Nanobody mutants against a DUF6894 protein

The target is a DUF6894 domain-containing protein from Fulvimarina manganoxydans.

Target sequence: MTHASGAAMPRFFFHVTNGARELDREGTELPSFEAARAQAVMFGATVLQHQPDLVLNSGSWRVEVTDETGCLLFVIAMLAMSSPQAEAIH

Starting nanobody, numbered sequentially along the chain: DVQLVESGGGLVQPGGSLRLSCAASESIFSGNIMAWYRQGPGEQRELVAVISSVGLKFYADSVKGRFTISRDNAKNMVYLLMSNLRPEDTAVYYCNRLGGEPWGQGTQVTVSS

Folding the sequences together gives this model.
Amino acid sequence: MTHASGAAMPRFFFHVTNGARELDREGTELPSFEAARAQAVMFGATVLQHQPDLVLNSGSWRVEVTDETGCLLFVIAMLAMSSPQAEAIH
Amino acid sequence: DVQLVESGGGLVQPGGSLRLSCAASESIFSGNIMAWYRQGPGEQRELVAVISSVGLKFYADSVKGRFTISRDNAKNMVYLLMSNLRPEDTAVYYCNRLGGEPWGQGTQVTVSS
């Protein structure tokens, strides 16, 4: 939730991880935490739709949302795991 | 009225830098996740980097820490700053909206001593 209207918008940082963490050093101004959360979800879903190998090859990837101080605000993680039954198929 | 024009490629030595540019029509660019792809000789086109309309970014493992994607929403431009280039980065580079068609002509990047 934003605290001030017409002033500076809060800045959020979107760090992406699938193995090594890729830090977002620039950040993005968005009107609220709810907007940042929605952007992280929509971004993750859209990228996965077009690049499913991100999860299939790595097992997982995630977007971590932090504030300017580095405080973790939100994580969306996508995980794919095969069952033991599927691993037995040739 | 729809165009994708990549530019800025060239011949560069290992360790060097290049900045690629992409001019896109409003219909391709506005509101979309934009992406850079690359295709080496006889290879499939592979995703290199993406940037959302609000600046969220993702990079392929092979380029993390070396490449930077950016966009200028006022000019409908996407950029790829490539640093510490390696011979395996040699490819034709293409931009598009994520999952989009058709493709532009691309811009050739050749990394060779």

All structures and binding changes here are computed, not measured.

Is the nanobody's L56F mutant predicted to bind more strongly than the starting design, our baseline?

Result: No, more weakly. In CDR2, both leucine and phenylalanine pack against target F14, Q39 and F43. The ring gains no partner and may fit this spot less well.

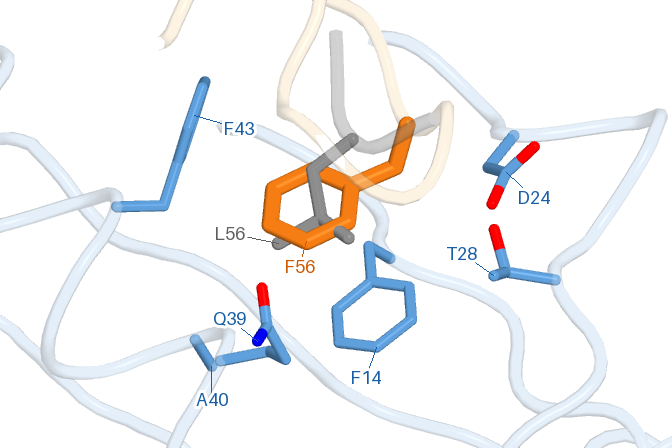
L56F beside target F14, Q39 and F43, with the old side chain gray, the new one orange and target residues blue. In every panel, a dashed line is a polar contact in that particular model; some don't hold up in repeat predictions, and the text doesn't count them.

Briefly, what does V50I do to predicted binding?

Result: It impairs it. This CDR2 position touches target F43 either way, but binder I33 loses F43, L98 loses target V47, and K57 loses its salt bridge to target E26. In these surroundings, the extra carbon seems to disturb other contacts.

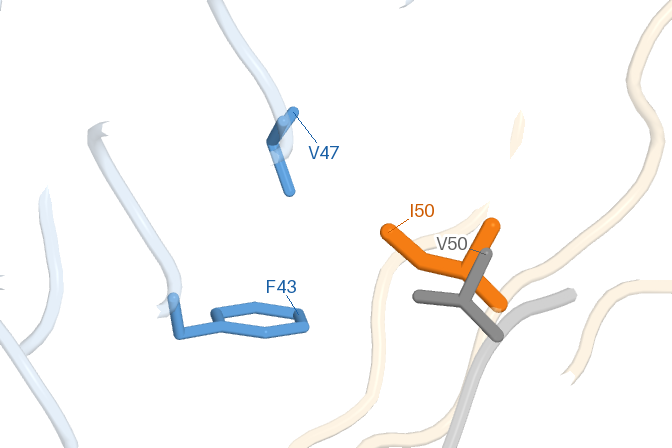
V50I beside target F43 and V47.

What's the likely effect of S52Y?

Result: A large predicted loss in binding. The small CDR2 serine lies against F43 on a target helix. With tyrosine, no reliable binding arrangement emerges, perhaps for lack of room.

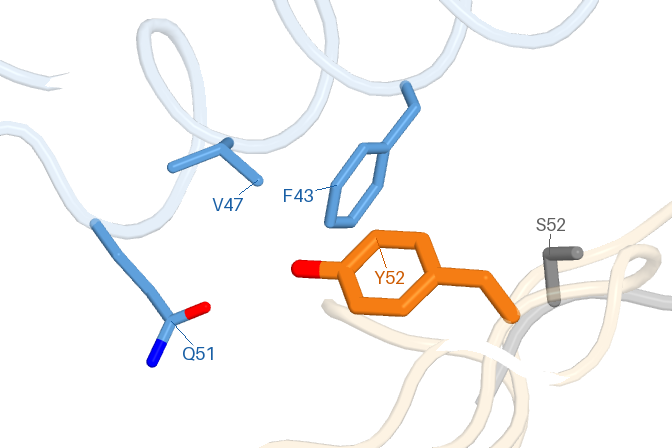
S52Y with target F43, V47 and Q51.

After S52W, does predicted binding go down?

Result: Yes, sharply. Replacing the serine next to target F43 with tryptophan also leaves the complex uncertain. Both results suggest that this position cannot house a large ring.

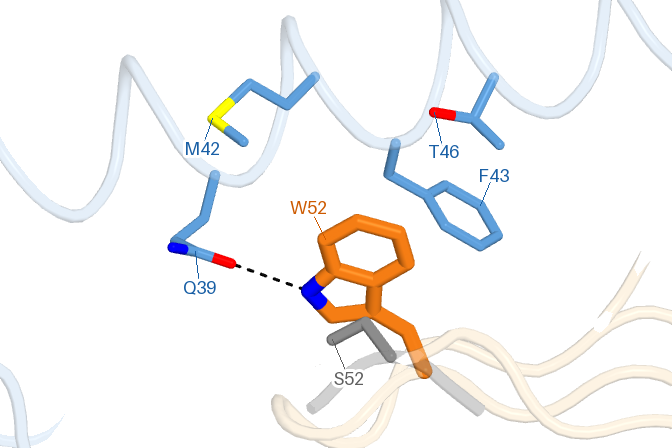
S52W with target Q39, M42, F43 and T46.

Is L98T predicted to be affinity-enhancing, affinity-reducing or affinity-neutral?

Result: Affinity-reducing. The CDR3 leucine covers T46, V47 and H50 on the target helix, whereas the mutant has no dependable placement. Threonine is shorter and more polar, so it probably covers this patch poorly.

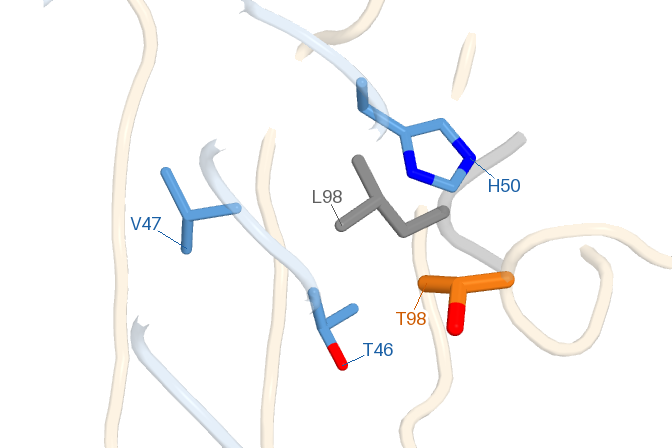
L98T beside target T46, V47 and H50.

Is G99R expected to bind more strongly than the baseline?

Result: No, far more weakly. This CDR3 glycine only grazes target H50, and the arginine mutant cannot be placed with confidence. The loop may need glycine's flexibility or tiny size.

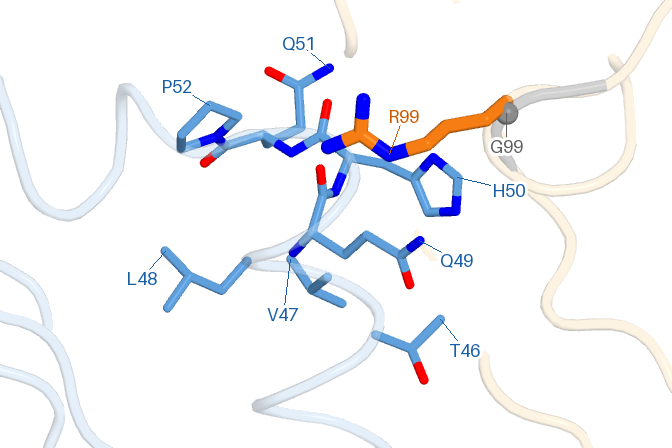
G99R laid onto the earlier design's pose, near target Q49, H50 and Q51.

In short, how does V54W affect modelled binding?

Result: It impairs it badly. The CDR2 valine nestles against target T28, L30 and Q39, and its backbone hydrogen-bonds to T28. Tryptophan yields no trustworthy complex and is probably the wrong shape for this niche.

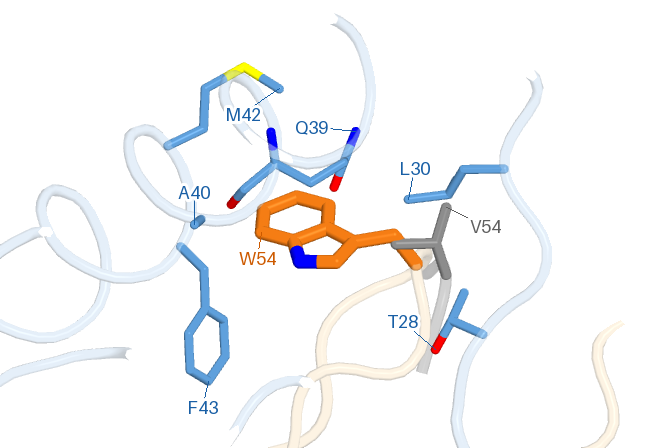
V54W laid onto the earlier design's pose, among target T28, L30 and Q39.

What is V54L likely to do?

Result: A large loss in binding is predicted. Leucine is hydrophobic like valine, yet the fit against target T28, L30 and Q39 gives way to an uncertain complex. Valine's branching next to the backbone may matter.

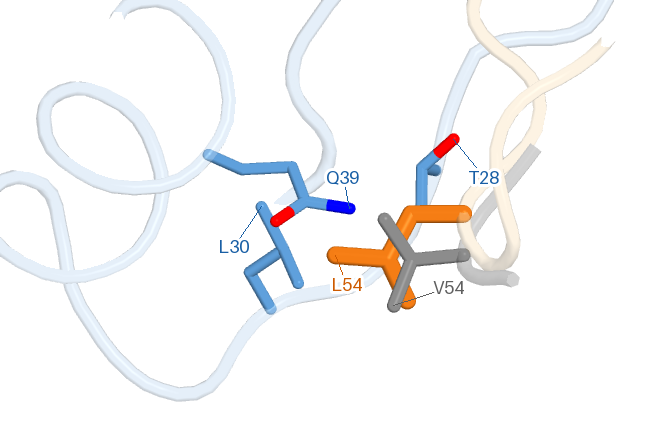
V54L beside target T28, L30 and Q39.

Does computed binding drop with L56H?

Result: Yes, steeply. Leucine sits against target F14, Q39 and F43, while the histidine mutant finds no convincing position. A polar ring is probably a poor substitute between those two phenylalanines.

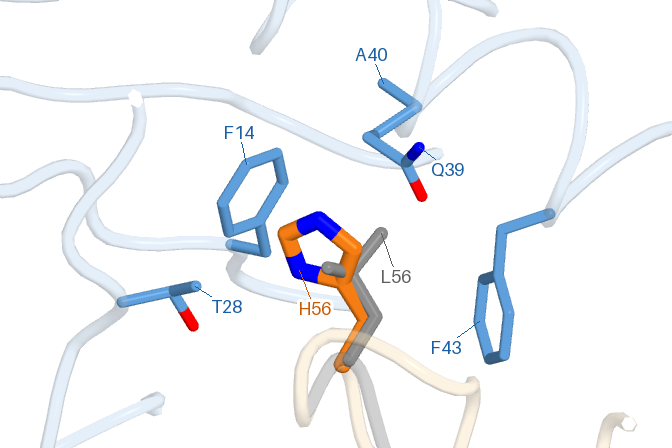
L56H laid onto the earlier design's pose, near target F14, Q39 and F43.

How would you categorise the predicted effect of S30R on affinity?

Result: Roughly neutral. Neither serine nor arginine at this CDR1 position makes steady contact with the target, which probably explains the indifference. The starting design remains the baseline.

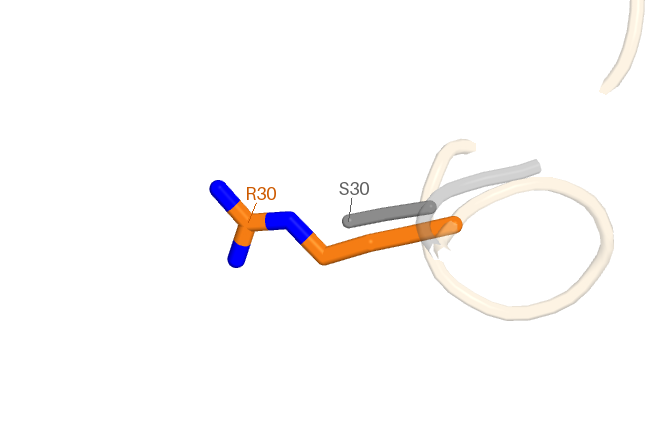
S30R, with no target residue close enough to be drawn.

Is I33F a stronger binder than the baseline in the prediction?

Result: Yes, stronger, and it becomes the baseline. Both CDR1 side chains rest on target F43 and T46, but the aromatic ring may cover that helix face better. Binder L56 gains contact with target T28, and K64 gains a hydrogen bond to the target's A20 backbone. Meanwhile, binder V50 loses its packing on F43, and V54 its backbone hydrogen bond to T28.

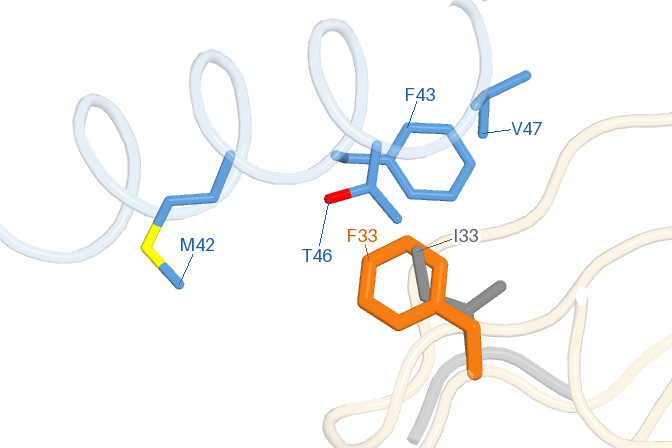
I33F beside target M42, F43, T46 and V47.

Briefly, with F33 in place, what does L56F do to predicted binding?

Result: It impairs it severely. Leucine now touches target F14, T28, Q39 and F43, and swapping it leaves no reliable complex. A rigid ring again seems unsuited to this site.

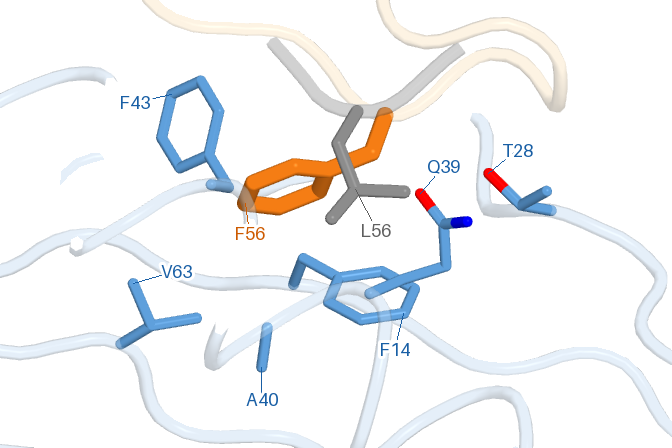
L56F among target F14, T28, Q39 and F43.

What's the likely effect of V54A?

Result: A large predicted loss. Valine in this baseline leans on target Q39, and the alanine mutant's placement is uncertain. Since both smaller and larger replacements fare badly, the site seems to call for valine's particular shape.

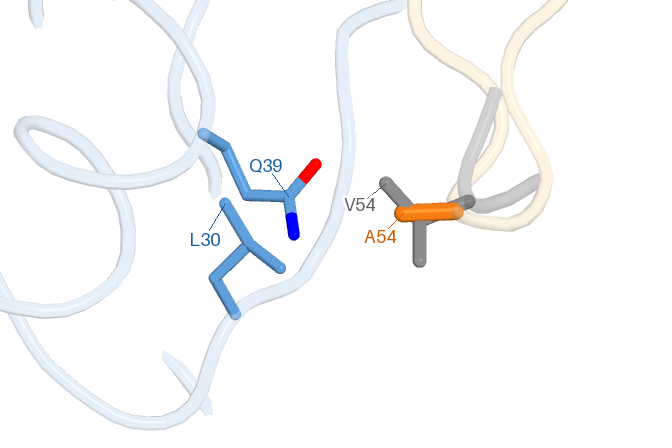
V54A beside target L30 and Q39.

With F33 present, does V50I lower predicted binding?

Result: No, it raises it, and the baseline now carries I33F and V50I. Valine only brushes target F43 and V47, whereas the longer isoleucine packs against V47. Binder F58 also gains V47 but loses target V16, while S52 loses target F43 and L98 loses target T46. The same mutation hurts alongside I33, so F33 may shift the fit enough to make the extra carbon useful.

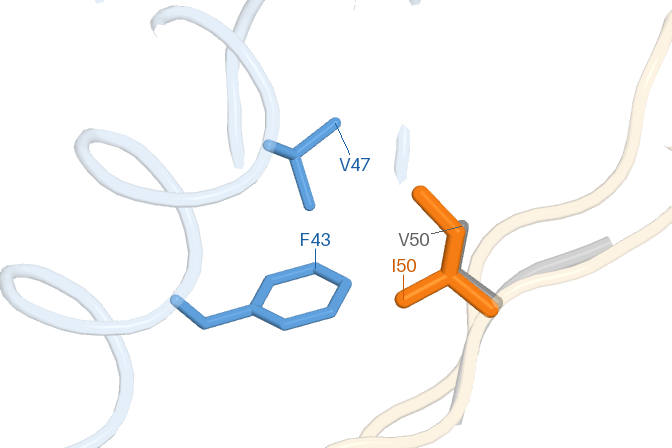
V50I in the F33 background, beside target F43 and V47.

Which predicted category fits Y59H: affinity-enhancing, affinity-reducing or affinity-neutral?

Result: Affinity-enhancing, so it joins I33F and V50I in the baseline. The CDR2 tyrosine scarcely reaches E22 in a target loop. Histidine both packs against it and forms a hydrogen bond, plausibly because its ring nitrogen is well placed to donate to the acidic residue.

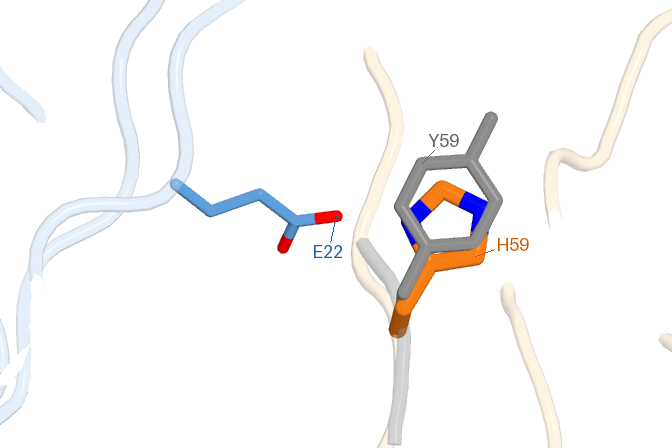
Y59H beside target E22.

Is the reversion F33I predicted to bind more strongly than this baseline?

Result: No, far more weakly. Isoleucine keeps target T46 but loses F43. Binder I50 picks up F43, and V54 regains target L30 and its backbone hydrogen bond to T28, but these do not compensate. This supports the idea that the ring at 33 is important for covering F43.

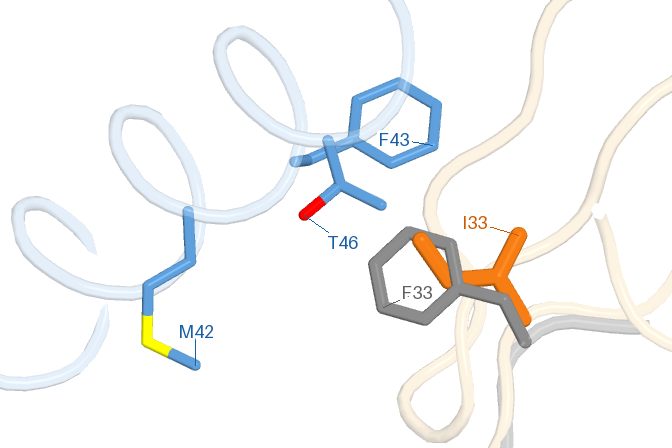
F33I beside target M42, F43 and T46.

In a word or two, what does L56V do to computed binding?

Result: Impairs it. Valine keeps target F14 and F43 but loses Q39, probably because it is too short. Leucine outperforms every alternative tried here.

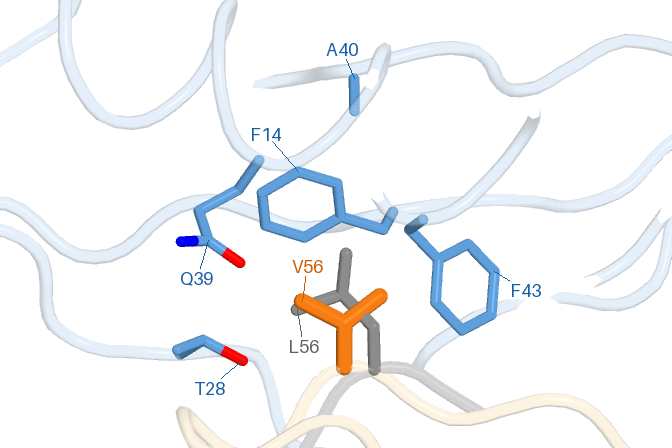
L56V among target F14, Q39 and F43.

The best design carries I33F, V50I and Y59H. It has a confidently modelled interface and is predicted to bind far better than the start.

Final sequence: DVQLVESGGGLVQPGGSLRLSCAASESIFSGNFMAWYRQGPGEQRELVAIISSVGLKFHADSVKGRFTISRDNAKNMVYLLMSNLRPEDTAVYYCNRLGGEPWGQGTQVTVSS

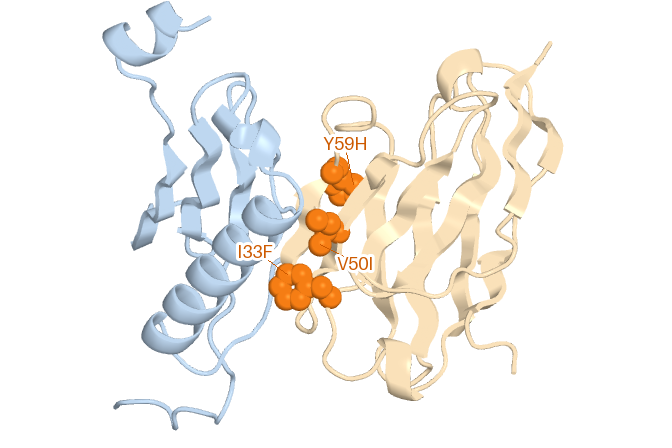
The final complex, with the target pale blue, the binder pale orange and the side chains that differ from the start as orange spheres.

What does this target want from a binder?

The predictions favor close-fitting hydrophobic cover for the target helix bearing Q39, F43, T46, V47 and H50. On the binder, that means phenylalanine at 33 against F43 and T46 and, provided F33 is present, isoleucine at 50 against V47. It also means valine at 54 by T28 and Q39, leucine at 56 by F14, Q39 and F43, and leucine at 98 by H50.

The target's acidic loops appear to suit polar partners, with binder H59 hydrogen-bonding to E22 and K57 forming a salt bridge to E26. Binder F58 packs against target F43, V47, Q51 and L54, binder L47 against target Q51, and binder K64 against target E22. Positions 47, 57, 58 and 64 are never mutated, so their preferences are untested.

The predictions argue against large rings at binder 52, larger or smaller replacements at 54, rings or a shorter chain at 56, threonine at 98 and arginine at 99. Even hydrophobic swaps can cost predicted binding here, so shape and neighbouring residues deserve as much attention as chemistry.